# Mutating a minibinder against an IS200-like transposase domain

The surface this binder covers is a mostly helical patch on a bacterial transposase IS200-like domain-containing protein, where a proline, a valine and a tryptophan lie among charged side chains. The binder is a 67-residue minibinder. Every structure and binding effect described here comes from computation, and none has been measured.

Target sequence: MDRQLAPEVREALLGRWEPLYRSQLHYLVTWSTRGRRPVLKDRHVRSLQQLVRQASDERGYTLVDVMVAADHVHVLLALKPSQSVATAVRELKGRSGLELLALHPELRVWLRGNLVWDERYAVETVSTARIERVRERLRALHAPPDELAAAS

Starting binder: MRFDFESPEEVERALRRESPDAAEEWERFKARVYRDDPSLSDADVLQGFLQALVARGLPDLVRRLLR

Backbone model:
Amino acid sequence: MDRQLAPEVREALLGRWEPLYRSQLHYLVTWSTRGRRPVLKDRHVRSLQQLVRQASDERGYTLVDVMVAADHVHVLLALKPSQSVATAVRELKGRSGLELLALHPELRVWLRGNLVWDERYAVETVSTARIERVRERLRALHAPPDELAAAS
Amino acid sequence: MRFDFESPEEVERALRRESPDAAEEWERFKARVYRDDPSLSDADVLQGFLQALVARGLPDLVRRLLR
């Protein structure tokens, strides 16, 4: 179940004792490109995955996974009680859009305005027991068909 | 925002005169776009490039290109 995750991520998902508490707070965050237009190409997907990971590391968020399609992003986070979901989304979504355009200005050819992302986002909690199944489902939705067949 | 121009070729010539560095950026920009979608017209690609220049804080350059 958890053998594809780094040890520190697995520990965070299972809960680690802080001095006064232990927490298991997991969120699936989703946002779309503006107008849900499928503008993200492979190079943008690779950059975005790195940008979200870098921003998470800098902010101290535990990034369980990030999955990117041509028209939307899923981010699976484990947060501490002291960390705001709204702040985490603002940081990851807002910075990634700006930094993506700085690295890939040609992306504007497919955008109709100045913004990569739709202004809205969705957040839901995910139980610890469901994390790996959610990851597998989302990865299957974003994988080429031959990668799906390999996991018999 | 959309920009009006009659000919992408005239804008390209103006770009080379006004800013050789921006002209080099234009060629790399075109190459990246056409690698992904070779069916786009030069005019559509140029629209995106001009919008990128404005977003970088270079609206005066764009105005000179389009006079």
């Amino acid at each position: 179940m958890d053998r594809q995750l780094a040890p520190e991520v697995r520990e965070a998902l299972l809960g680690r004792w802080e001095p006064l508490y232990r927490s298991q707070l997991h969120y699936l965050v989703t946002w779309s490109t503006r107008g849900r237009r499928p503008v993200l190409k492979d190079r943008h997907v690779r950059s975005l995955q790195q940008l979200v990971r870098q921003a998470s590391d800098e902010r101290g968020y535990t990034l369980v996974d990030v999955m990117v399609a041509a028209d939307h992003v899923h981010v699976l986070l484990a947060l501490k009680p002291s960390q705001s979901v709204a702040t985490a989304v603002r940081e990851l979504k807002g910075r990634s859009g700006l930094e993506l355009l700085a690295l890939h200005p040609e992306l504007r050819v497919w955008l109709r305005g100045n913004l990569v992302w739709d202004e809205r986002y969705a957040v839901e909690t995910v139980s610890t027991a469901r994390i790996e199944r959610v990851r597998e489902r989302l990865r299957a939705l974003h994988a080429p068909p031959d990668e799906l067949a390999a996991a018999s | 925002m959309r920009f009006d121009f009659e000919s992408p070729e005239e804008v390209e010539r103006a770009l080379r005169r006004e800013s050789p560095d921006a002209a080099e950026e234009w060629e790399r920009f075109k190459a990246r776009v056409y690698r992904d979608d070779p069916s786009l017209s030069d005019a559509d690609v140029l629209q995106g490039f001009l919008q990128a220049l404005v977003a970088r804080g270079l609206p005066d350059l764009v105005r000179r290109l389009l006079r």

At the start, the binder's second helix supplies most of the interface. Its Phe29 rests on the target's Pro105, Glu106 and Val109, and its Val33 on target Val109 and Trp110. Binder Arg32 forms a salt bridge with target Glu106, while binder Asp36 forms one with target Arg43 and lies against target Lys41 and Trp110. In the following loop, binder Leu40 also meets that tryptophan.

All mutations are in the binder. Each variant is made from, and compared with, the baseline, meaning the best design so far.

## 1. Leu40 to Phe and Asp44 to Thr

What are Leu40 to Phe and Asp44 to Thr together likely to do to binding?

Prediction: They are likely to diminish it. In the baseline, loop residue Leu40 lies against target Trp110, and Asp44 in helix 3 grazes target Val109. The variant cannot be placed reliably on the target, so its contacts are unknown, and neither mutation can be blamed alone.

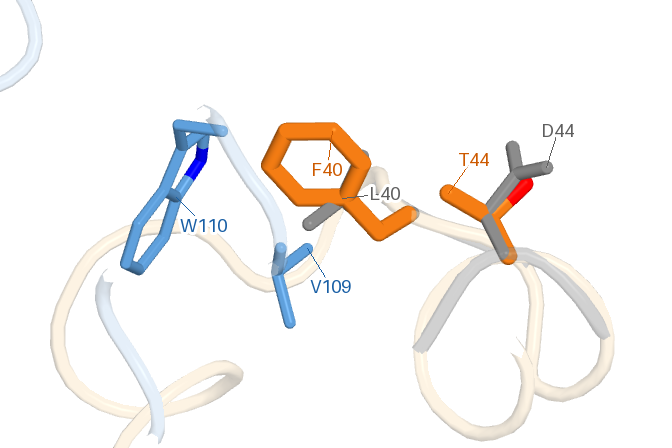
Leu40 to Phe and Asp44 to Thr, overlaid on the baseline pose near target Val109 and Trp110, with old side chains gray, new ones orange and target residues blue. Dashes in these pictures mark polar contacts in a single prediction; only those that persist from model to model count as bonds in the text.

## 2. Ala52 to Trp

Could Ala52 to Trp weaken the interaction with the target?

Prediction: Yes, it likely does. Ala52, in helix 3, sits just within reach of the target's Pro105 and Arg108. With tryptophan there, no dependable binding pose emerges, perhaps because the large indole ring needs more room than those residues leave.

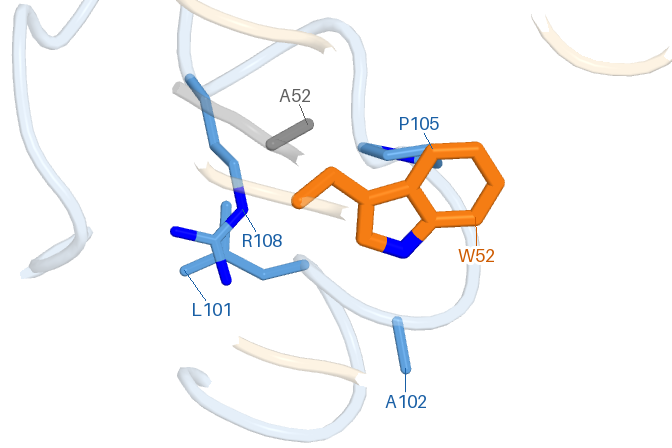
Ala52 to Trp, with target Leu101, Ala102, Pro105 and Arg108.

## 3. Ala52 to Trp and Ala55 to Phe

What consequence do Ala52 to Trp and Ala55 to Phe have for binding?

Prediction: Binding is expected to weaken. Both helix 3 alanines lightly touch target Arg108, and Ala52 also brushes target Pro105. With two aromatic rings in their place, the binder's position is uncertain. The added phenylalanine does not appear to rescue the tryptophan.

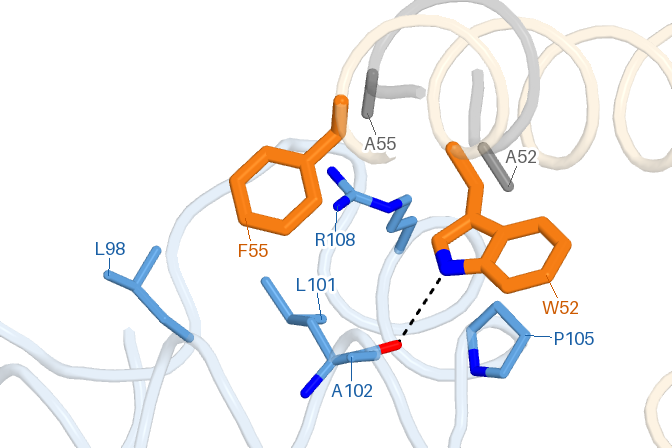
Ala52 to Trp and Ala55 to Phe, with target Leu98, Leu101, Ala102, Pro105 and Arg108.

## 4. Phe29 to Arg and Arg32 to Tyr

What do Phe29 to Arg and Arg32 to Tyr do to affinity for the target?

Prediction: They lower predicted affinity sharply. Helix 2 gives up both the ring that covers target Pro105, Glu106 and Val109 and the arginine that pairs with that glutamate. No trustworthy pose results. Putting a charge against a largely nonpolar spot is a plausible cause, though the two mutations are not separated here.

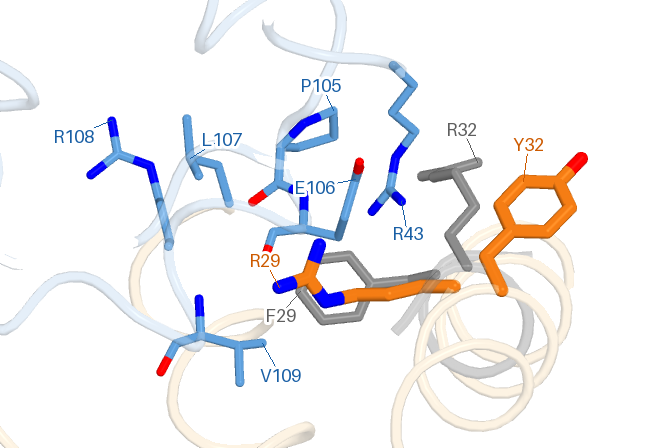
Phe29 to Arg and Arg32 to Tyr, overlaid on the baseline pose near target Arg43 and Pro105 through Val109.

## 5. Leu40 to Pro and Ala52 to Thr

What are Leu40 to Pro and Ala52 to Thr likely to do to binding?

Prediction: They are likely to enhance it greatly. In the loop, Pro40 settles on target Val109, whereas leucine meets target Trp110. Thr52 turns alanine's glancing contacts into packing against target Pro105 and a hydrogen bond to target Arg108. Elsewhere, binder Asp37 gains a hydrogen bond to target Trp110 as binder Asp36 leaves that ring, and binder Val45 closes on target Val109.

Proline may stiffen the loop, while threonine offers a methyl and a hydroxyl to a partly polar site. This variant alone cannot divide the credit. Both mutations enter the baseline.

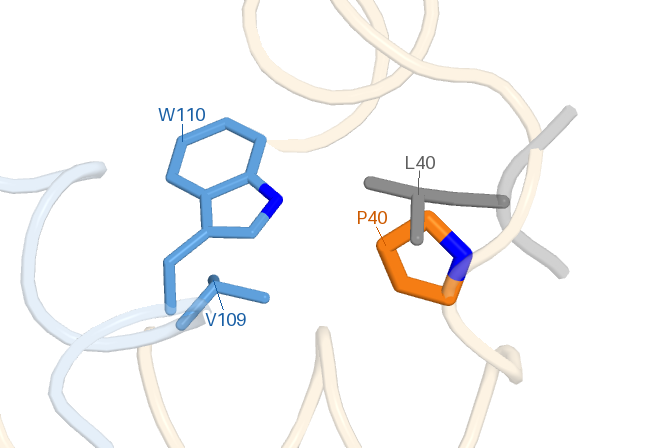
Leu40 to Pro, with target Val109 and Trp110.

## 6. Thr52 to Ser

Could Thr52 to Ser weaken the interaction?

Prediction: Yes, it probably weakens it. Threonine sits against target Pro105 and hydrogen-bonds to target Arg108, but serine only skims them. The hydrogen bond from binder Asp37 to target Trp110 also disappears. Since serine keeps the hydroxyl, threonine's methyl seems to matter, perhaps both for packing and for orienting that hydroxyl.

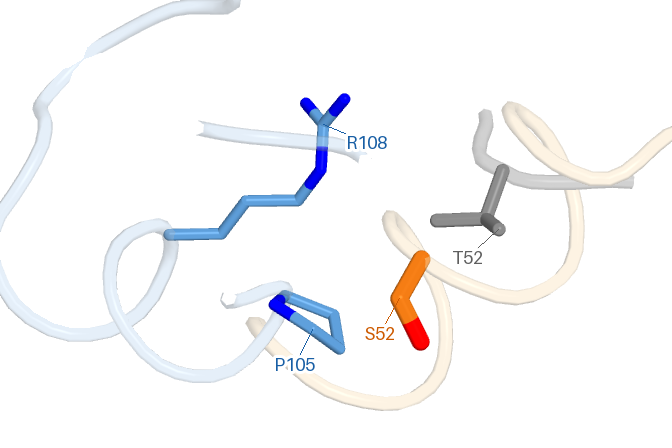
Thr52 to Ser, with target Pro105 and Arg108.

## 7. Gly48 to Ile

What consequence does Gly48 to Ile have for binding?

Prediction: Essentially none; modelled binding stays about the same. Glycine in helix 3 hardly reaches target Arg108 and Val109, and isoleucine lies against both. Binder Gln51 gains a hydrogen bond to target Arg108, and binder Arg32 a backbone hydrogen bond to target Arg43. However, binder Phe29 and Val45 lose their packing with target Val109, and binder Thr52 its bond to target Arg108. Gains and losses appear to cancel, and Gly48 stays.

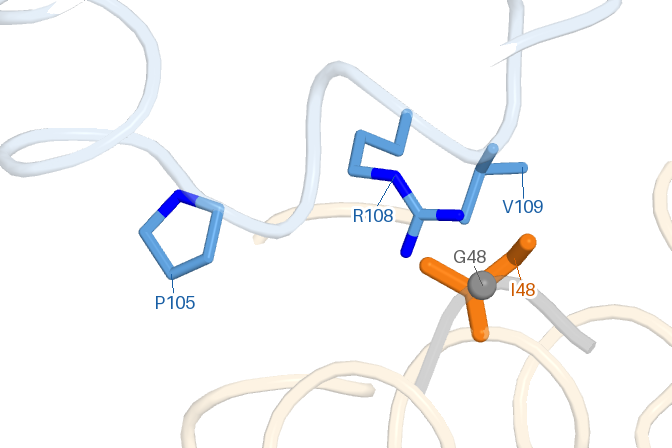
Gly48 to Ile, with target Pro105, Arg108 and Val109.

## 8. Gln51 to Glu

What does Gln51 to Glu do to affinity?

Prediction: It lowers the computed affinity. Gln51 in helix 3 brushes the target's Arg108, Arg112, Gly113 and Asn114, whereas glutamate keeps only the faint contact with Arg108. Despite the nearby arginines, no salt bridge forms. A neutral amide may suit this edge better, though such light contacts explain little.

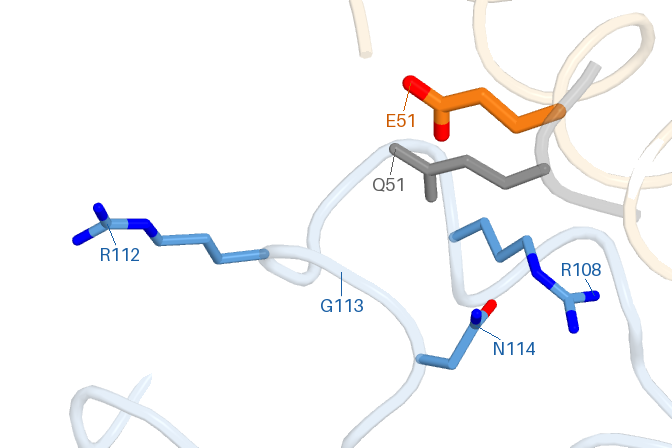
Gln51 to Glu, with target Arg108, Arg112, Gly113 and Asn114.

## 9. Thr52 to Glu

What is Thr52 to Glu likely to do to binding?

Prediction: It is likely to diminish it severely. Glutamate still meets target Pro105 and replaces the hydrogen bond to target Arg108 with a salt bridge, so the contacts do not account for the loss. Possibly the ion pair cannot repay the cost of stripping water from a longer, charged side chain.

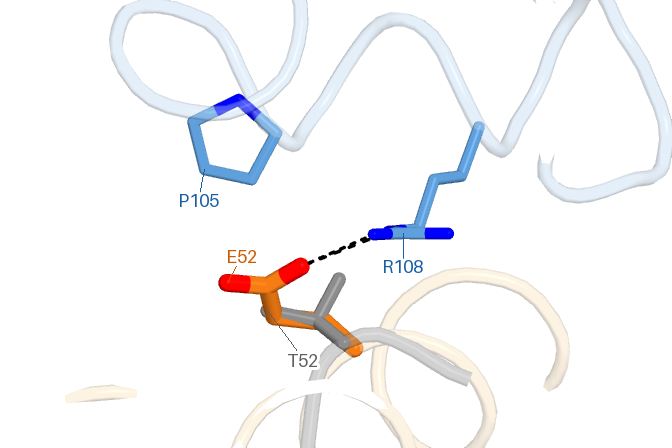
Thr52 to Glu, with target Pro105 and Arg108.

## 10. Phe29 to Tyr

Could Phe29 to Tyr weaken the interaction?

Prediction: Yes, and probably by a wide margin. Phe29 nestles against the target's Pro105, Glu106 and Val109, and adding a single hydroxyl leaves the binder without a well-defined pose. This suggests a close fit, with no room or hydrogen-bond partner for a polar group at the ring's tip.

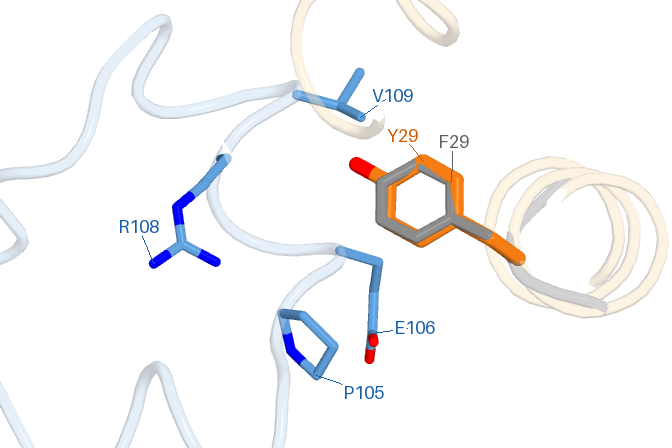
Phe29 to Tyr, overlaid on the baseline pose near target Pro105, Glu106, Arg108 and Val109.

## 11. Asp37 to Ser

What consequence does Asp37 to Ser have for binding?

Prediction: Modelled binding becomes much weaker. Loop residue Asp37 both leans on target Trp110 and hydrogen-bonds to it, while serine makes no lasting target contact, presumably because it is too short. Binder Val45 also loses its packing with target Val109. New packing of binder Arg35 against target Arg43, and of binder Asp36 against target Trp110, apparently fails to compensate.

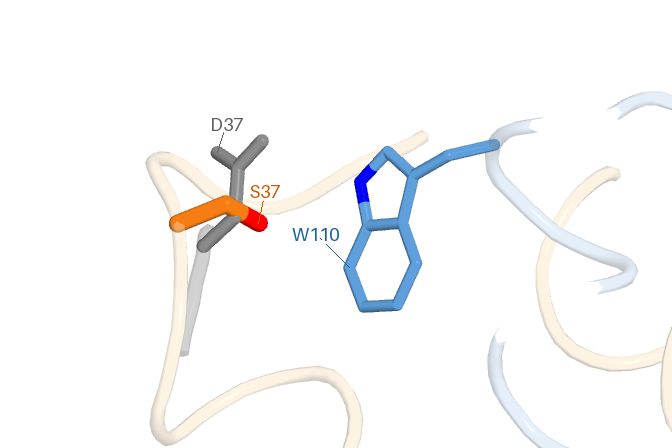
Asp37 to Ser, with target Trp110.

## 12. Arg56 to Ala

What does Arg56 to Ala do to affinity?

Prediction: It lowers expected affinity steeply. Arg56 in helix 3 only grazes target Pro105, and alanine has no persistent target contact. The larger changes lie elsewhere: binder Val45 stops packing against target Val109, and binder Thr52 loses its hydrogen bond to target Arg108. The arginine may therefore help position helix 3.

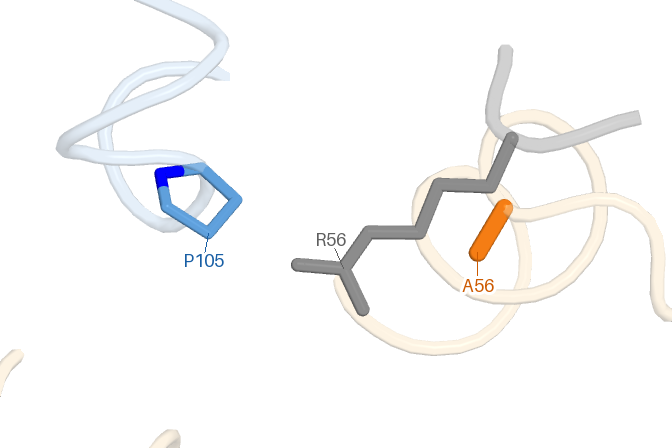
Arg56 to Ala, with target Pro105.

## 13. Val45 to Tyr

What is Val45 to Tyr likely to do to binding?

Prediction: It is likely to diminish it greatly. Val45 in helix 3 makes a compact nonpolar contact with target Val109. The tyrosine variant has no convincing placement on the target, which would fit a ring too bulky for the space between the two proteins.

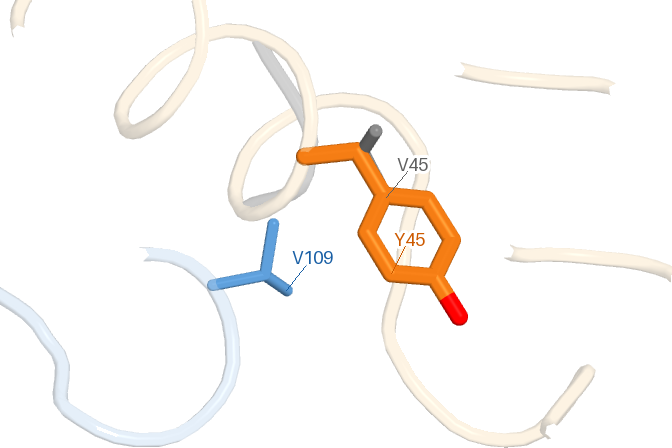
Val45 to Tyr, overlaid on the baseline pose near target Val109.

## 14. Asp36 to Gln

Could Asp36 to Gln weaken the interaction?

Prediction: Yes, a large loss is expected. Asp36, at the end of helix 2, forms a salt bridge with target Arg43. Glutamine makes a hydrogen bond there instead and lies against target Lys41 and Trp110, while the binder shifts on the target. The charge pair may anchor the pose in a way that extra packing cannot replace.

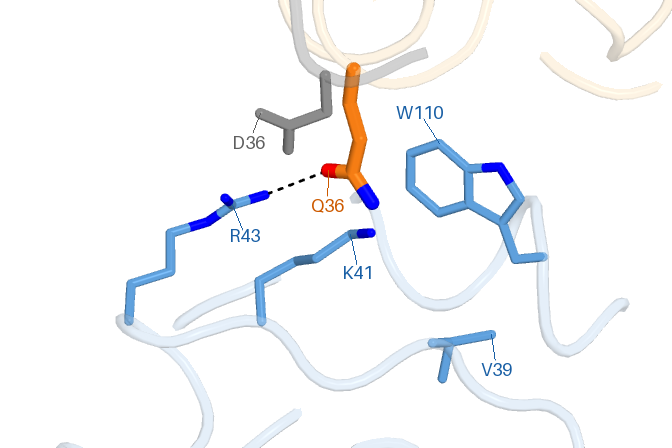
Asp36 to Gln, with target Val39, Lys41, Arg43 and Trp110.

## 15. Arg32 to Thr

What consequence does Arg32 to Thr have for binding?

Prediction: Computed binding becomes stronger. This helix 2 position exchanges a salt bridge with target Glu106 for simple packing against it. Exposed salt bridges often contribute little, and threonine has less flexibility to lose on binding. Removing a positive charge near target Arg43 might also help. Thr32 joins the baseline.

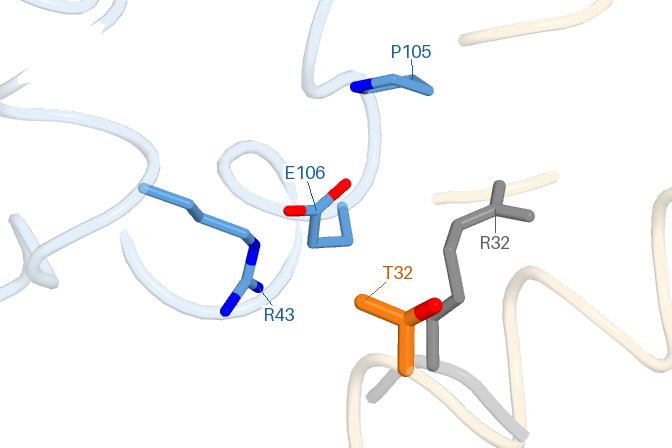
Arg32 to Thr, with target Arg43, Pro105 and Glu106.

## 16. Arg13 to Ala

What does Arg13 to Ala do to affinity?

Prediction: It raises predicted affinity. Neither side chain at this helix 1 position keeps contact with the target. At the interface, binder Pro40 gains packing with target Trp110, binder Asp37 loses its hydrogen bond to that residue, and binder Val45 eases away from target Val109. These shifts do not clearly explain the gain, although alanine's preference for helices could act indirectly through the fold. Ala13 is carried forward.

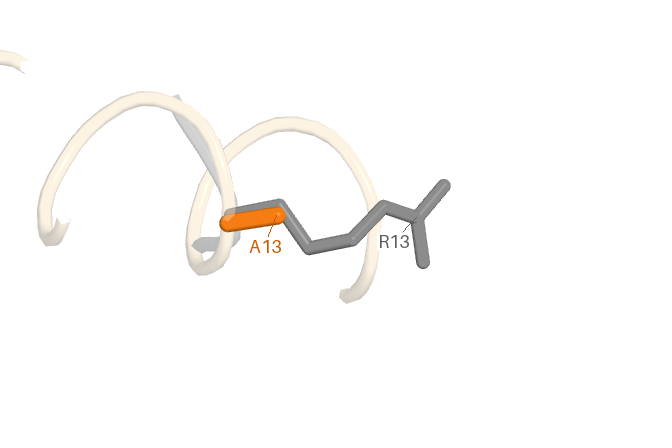
Arg13 to Ala, with no target residue near enough to draw.

## 17. Asp4 to Glu

What is Asp4 to Glu likely to do to binding?

Prediction: Likely nothing. Position 4 lies in a loop near the binder's amino terminus, and neither residue engages the target consistently. Lengthening the side chain while keeping its charge presumably leaves the interface undisturbed. The baseline retains Asp4.

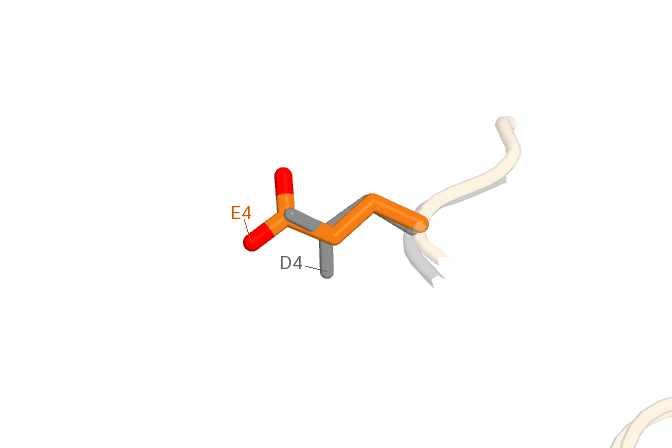
Asp4 to Glu, with no target residue close enough to show.

## 18. Val45 to Phe

Could Val45 to Phe weaken the interaction?

Prediction: Yes, it likely weakens it a great deal. Val45 now touches target Val109 only lightly, yet phenylalanine leaves the binding pose unresolved, as tyrosine does. Because phenylalanine has no hydroxyl, aromatic bulk is the more probable problem in both variants.

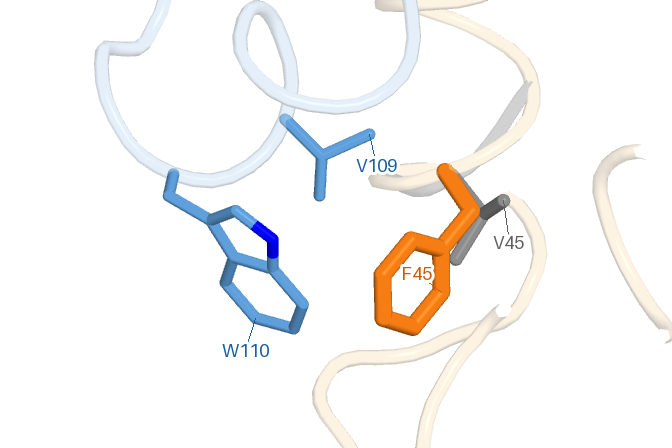
Val45 to Phe, overlaid on the baseline pose near target Val109 and Trp110.

## 19. Thr52 to Ala

What does Thr52 to Ala do to affinity?

Prediction: It lowers modelled affinity. Restoring alanine reduces the packing with target Pro105 and the hydrogen bond to target Arg108 to faint contacts. Since binder Pro40 remains, this variant isolates a contribution from threonine, though it does not establish what proline adds.

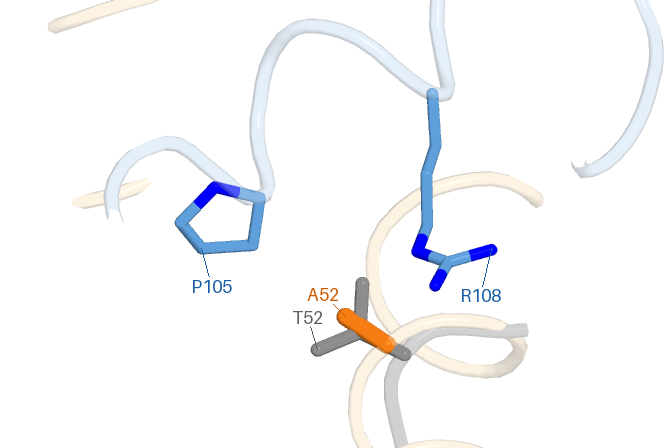
Thr52 to Ala, with target Pro105 and Arg108.

## What this target wants from a binder

The best design carries Arg13 to Ala, Arg32 to Thr, Leu40 to Pro and Ala52 to Thr. It is predicted to bind far better than the starting binder, and its interface is modelled with confidence.

Final binder: MRFDFESPEEVEAALRRESPDAAEEWERFKATVYRDDPSPSDADVLQGFLQTLVARGLPDLVRRLLR

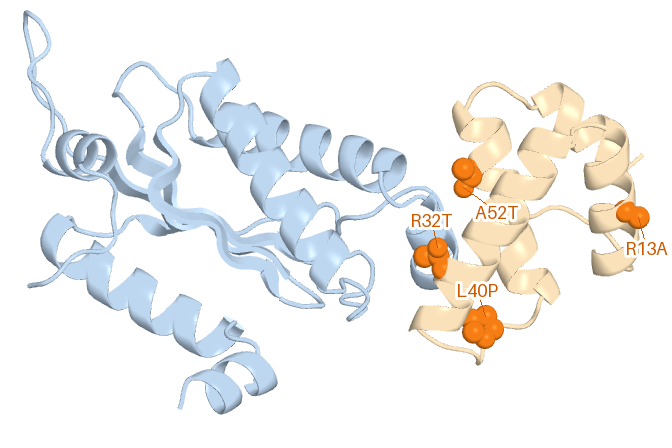
The whole final complex, with the target pale blue, the binder pale orange and side chains that differ from the start as orange spheres.

The predictions favor close, mostly nonpolar coverage of the target's Pro105, Val109 and Trp110. The binder provides it with an unsubstituted ring at Phe29, compact side chains at Val33 and Pro40, and Asp37 lying against the tryptophan, although Val33 is never varied and Pro40 is never tested alone.

Around that core, they favor a negative charge at binder position 36 for target Arg43, threonine over arginine at binder position 32 beside target Glu106, and threonine at binder position 52 to engage both Pro105 and Arg108 of the target. The binder's Gln51, Arg56 and Ala13 are also preferred to the alternatives tried, despite little or no direct contact.

On the binder, the predictions argue against aromatic bulk at positions 45 and 52, polar replacements for Phe29, shortening Asp37 or Thr52, and glutamate at 51 or 52, however attractive the target's Arg108 looks as a partner. At this surface, fit appears to count for more than an added contact or salt bridge.